User: The target is a putative nucleotidyl transferase from the Stenosarchaea group.

Target sequence: MEQITDKKVKDWIDRFLAVIKEKYSPEKVLLFESRARGDNLIDSDVDLIIMSEKFEGINWLKRIRDVAVYWEGLVPLEPICYTPAEFEEKRR

Starting antibody Fv, numbered sequentially along each chain: VH: EVQLVQSGAELKKPGESLKISCKASGYSFTDHRIVWVRQMPGEGLEWMGSILPDTDITRYSLSFEGRVTFSVDKSTTTAYLQWSSLKVSDSAIYYCARSVWGIHTYRYIDPWGQGTLVTVSS VL: DIVMTQSPSSLSASVGDRVTITCRASQSINSYLNWYQQKPGKAPKVLIYAASNLQSGIPSRFSGSGSGSHFTLTISSLQPEDFATYYCQESYSSGLWTFGQGTKVEIK

The two are predicted to dock like this:
């Protein structure tokens, strides 16, 4: 699900996820290519879904901003941030 | 009030080292990138790079990679720009500034420091 | 890197004139475009972010438009305090941003 761009994008994602792992201890991270979807807040080439219990009680936009500050890539990233319970609800 | 106050003008010779400062106040220092911008005499703005104080992670433009070092001191909410060996071509005004969120996840730069004039001459 | 090209490089205008400055990006940057004003001897200040959002405290005679790779800054009625240099800046990249070369607006 990963190799949707070039090696530079993979390197940026790996650096980003190292920080996210430290800060949020996510249960799961899913990578998507976002251009084909109509549900993005911004137009981006790279999407992530990040699932962490540490998002509990935090406003949806604030989660995205708090996470996105660590992104250093040369293309926009749209991180979608759920708790595990929220993600399970969405799948059903 | 959000402020970035930079250290005073510097007069240096080629080969000397230099570290200039940018003191931030009025906001959560670790939550926003500090950016550095060069303006050579009579010329436009050049983005040099950024540092995120929370992680010390830096990003340099290609023109400045290996030429300068960014650092922060979280205890004094101060960002630093430094050279190990100045050249005459480093003569310029150097601005620090803060990256902030606009609507949704769009960013821009506000506020800017007042600038530090660096003059390097033999 | 994304190359930002402003037009014109300079212009002369009279108080009351409508002034338009354009900025072109070397690739699509959607609406990740900011405008800054810099007066001689002063730090830049933001006028407009995300292509068209007027910053708090900036007079309504300033407006921005465009998306993709072509953007404009318009001053509907030029005032004496508007004689300055204007820069566009892309914020498409999260860690490496680029300025246009600037447009100097001078009194005629």
């Amino acid at each position: 699900m990963e190799q949707i761009t070039d090696k530079k994008v993979k390197d940026w994602i790996d650096r980003f996820l190292a920080v996210i792992k430290e800060k949020y201890s996510p249960e799961k991270v899913l990578l998507f290519e976002s251009r084909a979807r109509g549900d993005n807040l911004i137009d981006s080439d790279v999407d992530l879904i990040i699932m962490s219990e540490k998002f509990e009680g935090i406003n949806w936009l604030k989660r995205i901003r708090d996470v996105a500050v660590y992104w250093e890539g040369l293309v926009p990233l749209e991180p979608i941030c759920y708790t595990p319970a929220e993600f399970e609800e969405k799948r059903r | 009030e959000v402020q970035l106050v930079q250290s005073g003008a510097e007069l240096k010779k080629p080969g000397e080292s230099l570290k200039i400062s940018c003191k931030a106040s009025g906001y959560s220092f670790t939550d926003h990138r500090i950016v550095w911008v060069r303006q050579m005499p009579g010329e436009g703005l050049e983005w040099m790079g950024s540092i995120l104080p929370d992680t010390d992670i830096t990003r340099y433009s290609l023109s400045f990679e290996g030429r300068v070092t960014f650092s922060v001191d979280k205890s004094t909410t101060t960002a630093y720009l430094q050279w190990s060996s100045l050249k005459v071509s480093d003569s310029a005004i150097y601005y620090c500034a803060r990256s902030v969120w606009g609507i949704h996840t769009y960013r821009y730069i506000d506020p800017w420091g007042q600038g530090t004039l660096v003059t390097v001459s033999s | 890197d994304i190359v930002m090209t402003q037009s014109p490089s300079s212009l002369s205008a009279s108080v009351g004139d409508r002034v338009t400055i354009t900025c072109r990006a070397s690739q699509s940057i959607n609406s990740y475009l900011n405008w800054y004003q810099q007066k001689p001897g002063k730090a830049p200040k933001v006028l407009i972010y995300a292509a068209s959002n007027l910053q708090s405290g900036i007079p309504s005679r300033f407006s921005g438009s465009g998306s993709g790779s072509h953007f404009t800054l318009t001053i509907s009625s030029l005032q004496p305090e508007d004689f300055a240099t204007y820069y566009c800046q892309e914020s498409y990249s999260s860690g490496l941003w680029t300025f246009g070369q600037g447009t100097k607006v001078e009194i005629k």

Expert: All structures and binding changes here are computational predictions, not experimental observations.

User: What happens with heavy T105→R and light Y92→F? Heavy T105 in CDR-H3 grazes target I42, L61, I64 and R65, while light Y92 in CDR-L3 packs against target V75 and P76.

Expert: The variant is predicted to bind much more weakly, with no reliable pose. Arginine may be unwelcome near target R65, or the tyrosine hydroxyl may matter. The starting design remains the current lead.

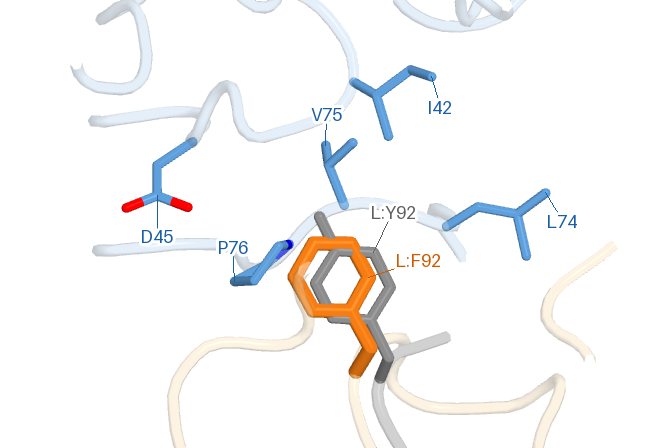
Light Y92→F near target V75 and P76, with the old side chain gray, the new one orange and target residues blue. In every panel, a dashed line is a polar contact in that particular model; the text goes by what most predictions agree on, which may be fewer bonds.

User: What about heavy R59→L and I103→F? Heavy R59 in CDR-H2 hydrogen-bonds to the target E72 backbone, touches L74 and sits near the like-charged R15. Heavy I103 brushes target R65.

Expert: This is computed to be unfavorable. Heavy L59 and I57 pack against target E72, but heavy F103 finds no stable contact, and heavy R33 loses its hydrogen bonds to the target backbone. Lost polar contacts may outweigh any relief of charge repulsion.

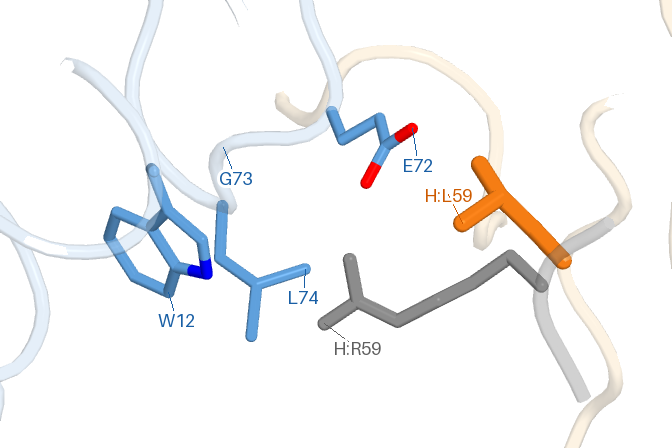
Heavy R59→L beside target E72, G73 and L74.

User: And heavy R33→H with light G95→S? Heavy R33 in CDR-H1 forms a salt bridge with target E72 and hydrogen-bonds to the V69 and W71 backbones. Light G95 hardly reaches target E72.

Expert: The modelled interface improves, making this the current lead. Heavy H33 rests on target V69, and light S95 packs against target E72 and hydrogen-bonds to its backbone. Light S93 loses its hydrogen bond to target L74, and light S94 its packing on E72. The new contacts may compensate for the lost ones, though neither mutation can be credited alone.

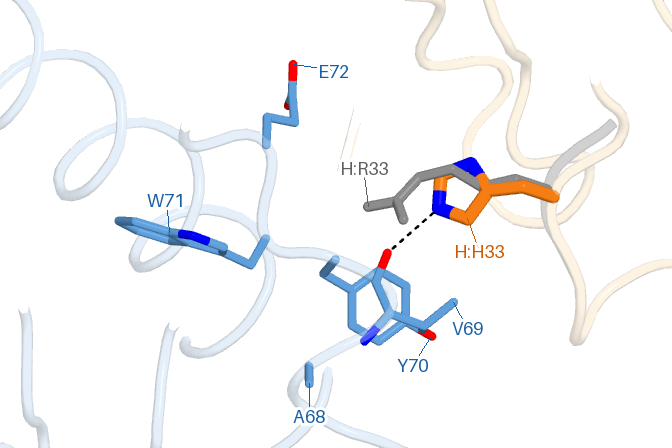
Heavy R33→H near target V69, W71 and E72.

User: How do heavy W101→F and light S93→D fare? Heavy W101 lies against helical target residues R65, A68 and V69, and light S93 against L74.

Expert: They give a predicted loss. Both new residues keep the same partners, so the contacts offer no clear explanation. The smaller ring may cover the helix less well, or a charge may sit poorly beside leucine.

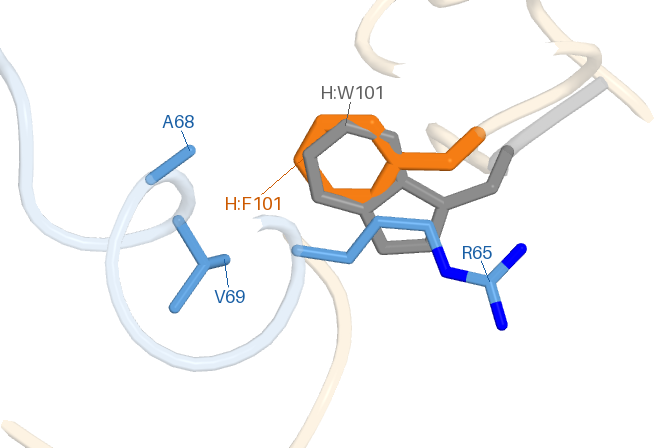
Heavy W101→F with target R65, A68 and V69.

User: Suppose heavy W101→F comes with heavy T105→F instead? In the current lead, that threonine touches target I42.

Expert: The pair is predicted to bind more weakly. Heavy F105 reaches target I64 and E78, and heavy R59 gains packing on E72, but heavy F101 misses V69. Both variants with F101 lose ground, suggesting that tryptophan's broader ring suits this helix.

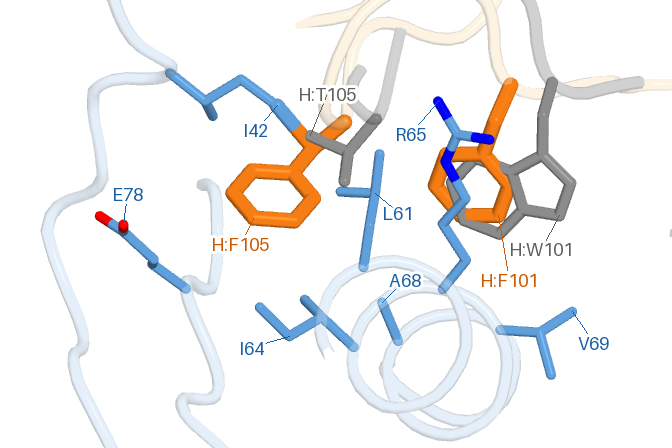
Heavy W101→F and T105→F near target I64, R65, A68, V69 and E78.

User: What of heavy L52→Y and light S94→G? Heavy L52 in CDR-H2 packs against target V69 and Y70, and light S94 shares a backbone hydrogen bond with target G73.

Expert: The modelled interface deteriorates sharply. Those contacts survive and heavy R59 gains a salt bridge with target E72, but the pose shifts. Tyrosine's bulk may displace the antibody, or glycine may loosen CDR-L3.

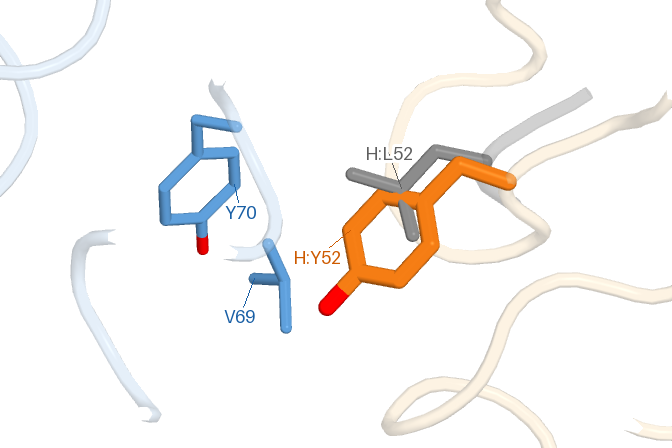
Heavy L52→Y against target V69 and Y70.

User: And heavy L52→P, at that same V69 and Y70 contact, with light Y32→F? Light Y32 in CDR-L1 touches target I42 and P76.

Expert: A large loss is predicted, and no dependable pose emerges. Proline could distort CDR-H2, which would obscure any effect of removing the light-chain hydroxyl.

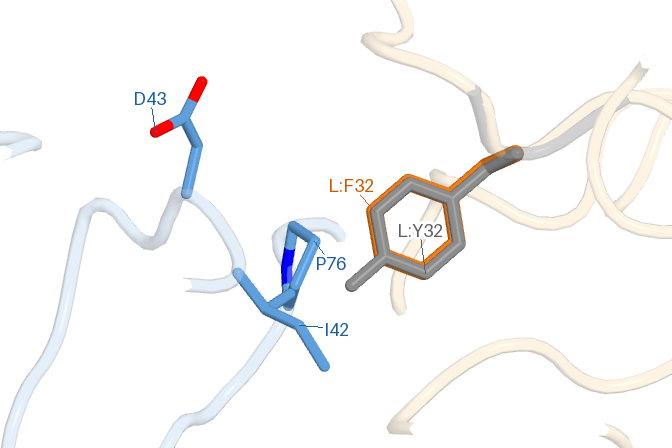
Light Y32→F overlaid on the current lead's pose, with target I42, D43 and P76.

User: How about heavy R59→Y and light Y92→N? The arginine hydrogen-bonds to the target E72 backbone, and the tyrosine covers target V75 and P76.

Expert: This is computed to be strongly unfavorable, with no trustworthy placement. Plausibly, tyrosine cannot reproduce arginine's hydrogen bond, or asparagine cannot replace the ring on a nonpolar patch.

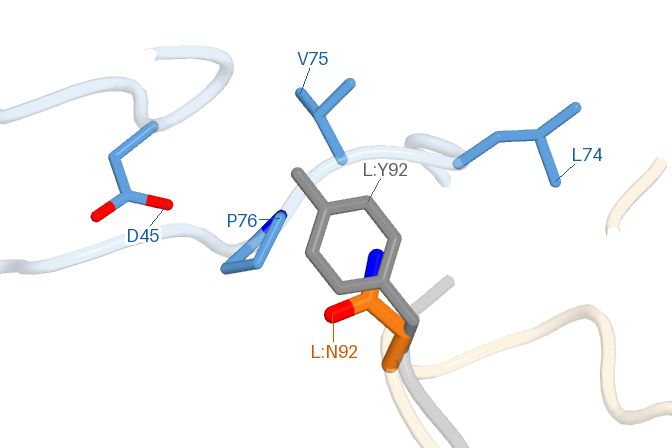
Light Y92→N near target L74, V75 and P76.

User: What do heavy D54→V and W101→H do? Heavy D54 in CDR-H2 forms a salt bridge with target K23, and both hydrogen-bonds to and packs against Y70. Heavy W101 covers target R65, A68 and V69.

Expert: Predicted binding is much weaker, and the pose is unresolved. Valine cannot make aspartate's polar contacts, and histidine offers less nonpolar surface than tryptophan. Either could be responsible.

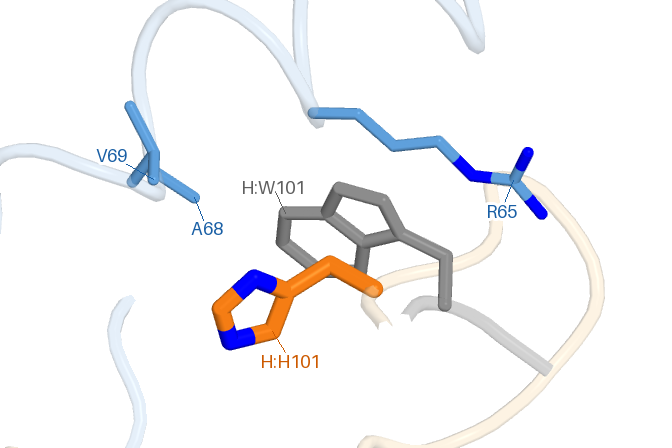
Heavy W101→H overlaid on the current lead's pose, with target R65, A68 and V69.

User: What about heavy D31→M and I57→S? Heavy D31 in CDR-H1 only skims target V69, while heavy I57 in CDR-H2 leans on target E72.

Expert: The variant is predicted to bind more tightly and becomes the current lead. Heavy M31 packs against target Y70, heavy S57 hydrogen-bonds to E72, and heavy R59 gains packing there, although light N30 loses its packing on D43. Both mutations seem to match their neighbors better, with a nonpolar side chain by the ring and a hydroxyl by the glutamate, but their contributions cannot be separated.

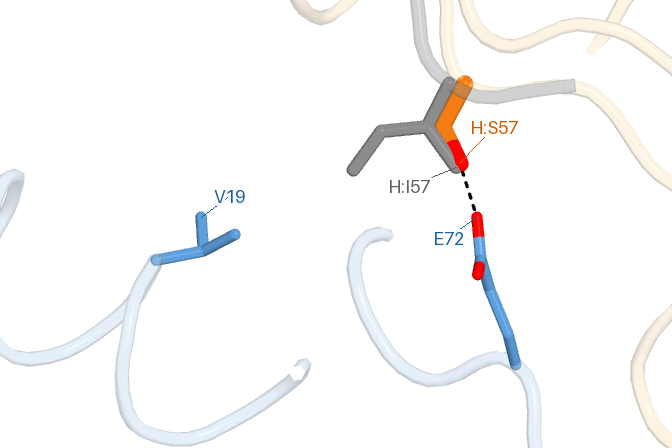
Heavy I57→S with target V19 and E72.

User: And heavy L52→S with light Y92→L? The leucine still contacts target V69 and Y70, and the tyrosine target V75 and P76.

Expert: The result is a large predicted loss, without a credible pose. Serine gives up nonpolar bulk, and leucine lacks tyrosine's flat ring and hydroxyl, so both patches may fit less well.

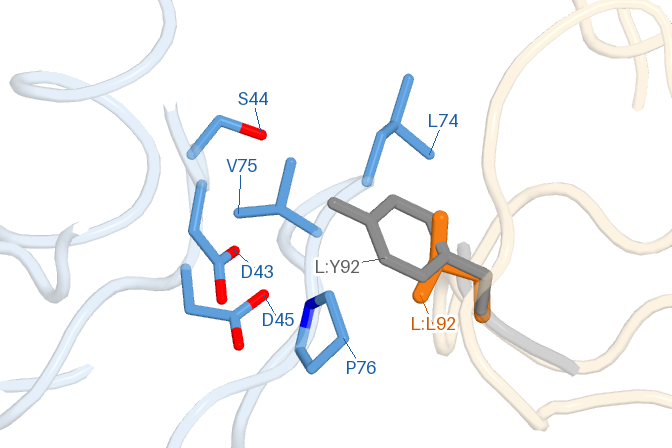
Light Y92→L overlaid on the current lead's pose, near target L74, V75 and P76.

User: What if heavy L52→F, facing target V69 and Y70, is paired with light Y32→N? Light Y32 now rests on target P76.

Expert: The pair is computed to be highly unfavorable, and its placement is uncertain. Nonpolar character alone may not suffice at heavy 52, or target P76 may miss the aromatic ring of light Y32.

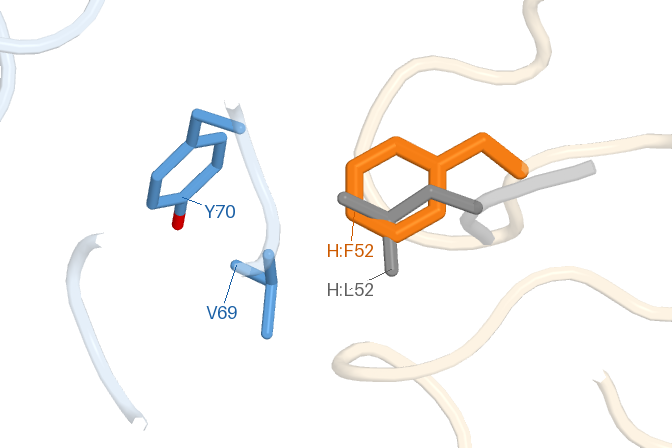
Heavy L52→F beside target V69 and Y70.

User: How do heavy D54→Y and H104→W compare? Heavy D54 engages target K23 and Y70, and heavy H104 makes a backbone hydrogen bond with target R65.

Expert: They are predicted to bind far more weakly, with no settled pose. Tyrosine removes the charge that pairs with target K23, and either larger ring might crowd the interface.

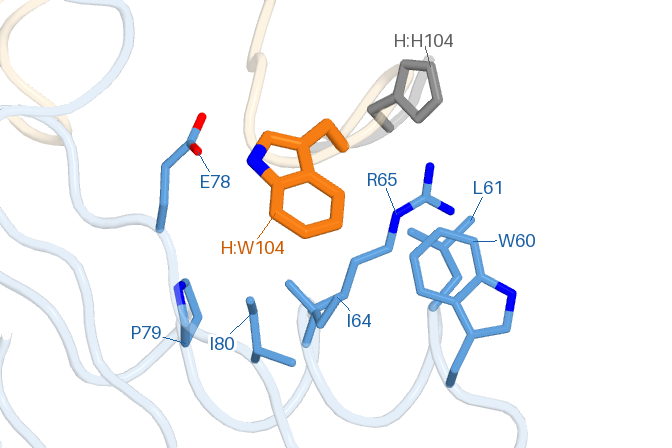
Heavy H104→W near target L61, I64, R65 and E78.

User: What about heavy L52→G and light Y92→D, which replace the side chains on target V69 and Y70, and on V75 and P76, respectively?

Expert: The modelled interface deteriorates severely, leaving no convincing pose. Glycine has no side chain to pack, and aspartate would bring a negative charge to a nonpolar patch near target D45.

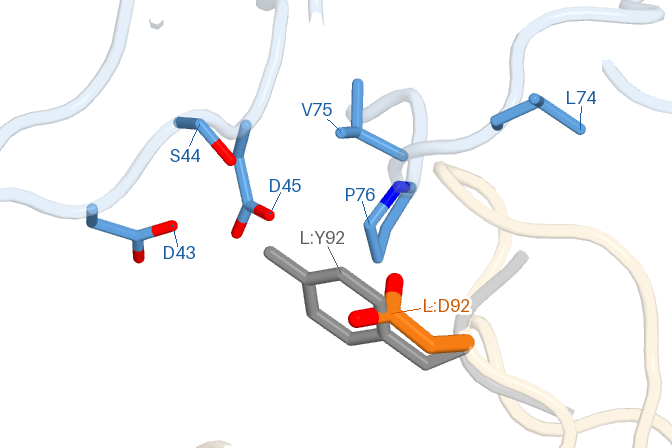
Light Y92→D overlaid on the current lead's pose, near target D45, V75 and P76.

User: And heavy D54→S with light N30→R? Heavy D54 has its contacts with target K23 and Y70, while light N30 in CDR-L1 just brushes target D43 and D45.

Expert: This gives a predicted loss. Light R30 packs against target D43 and hydrogen-bonds to its backbone, but heavy S54 scarcely reaches K23 or Y70, and light S94 loses a hydrogen bond to the V75 backbone. The new contacts probably fail to make up for those lost, notably the salt bridge.

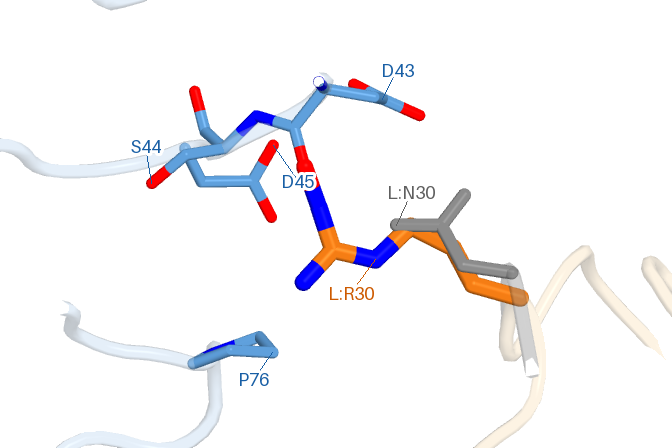
Light N30→R near target D43, S44 and D45.

User: Which design is best overall?

Expert: The current lead, carrying heavy D31→M, R33→H and I57→S with light G95→S. It is predicted to bind much more tightly than the start, with moderate confidence in the modelled interface.

Its sequence: VH: EVQLVQSGAELKKPGESLKISCKASGYSFTMHHIVWVRQMPGEGLEWMGSILPDTDSTRYSLSFEGRVTFSVDKSTTTAYLQWSSLKVSDSAIYYCARSVWGIHTYRYIDPWGQGTLVTVSS VL: DIVMTQSPSSLSASVGDRVTITCRASQSINSYLNWYQQKPGKAPKVLIYAASNLQSGIPSRFSGSGSGSHFTLTISSLQPEDFATYYCQESYSSSLWTFGQGTKVEIK

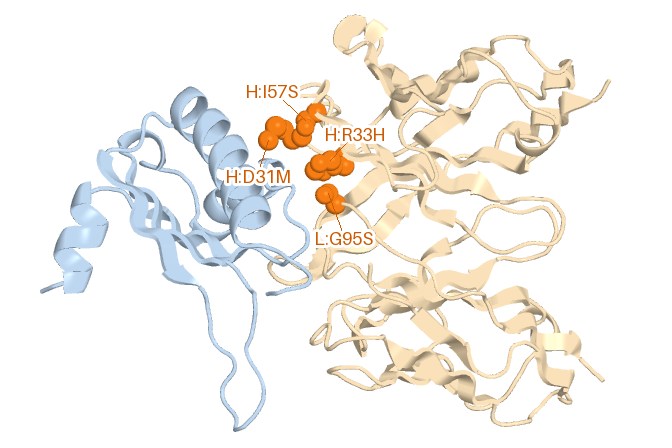
The whole final complex, with the target pale blue, the antibody pale orange and side chains differing from the start as orange spheres.

User: What does this target want from a binder?

Expert: The predictions favor nonpolar cover on the target's R65 to Y70 helical stretch: a broad tryptophan at heavy 101, a medium-sized leucine at heavy 52, and methionine and histidine at heavy 31 and 33. Heavy G102 and H104 add backbone hydrogen bonds with target R65, and heavy D54 supplies an acidic partner for K23 and Y70.

On the following target loop, they favor hydrogen-bonding side chains around E72, namely heavy S57, heavy R59 and light S95. Light L96 packs against target L74, and tyrosines at light 32 and 92 cover P76, with the latter also on V75.

They disfavor resizing heavy L52, shrinking heavy W101, removing the charge of heavy D54, and replacing heavy R59 or either of those tyrosines, even light Y92 with phenylalanine. Every variant pairs two mutations, so these preferences are inferred from recurring patterns rather than isolated effects.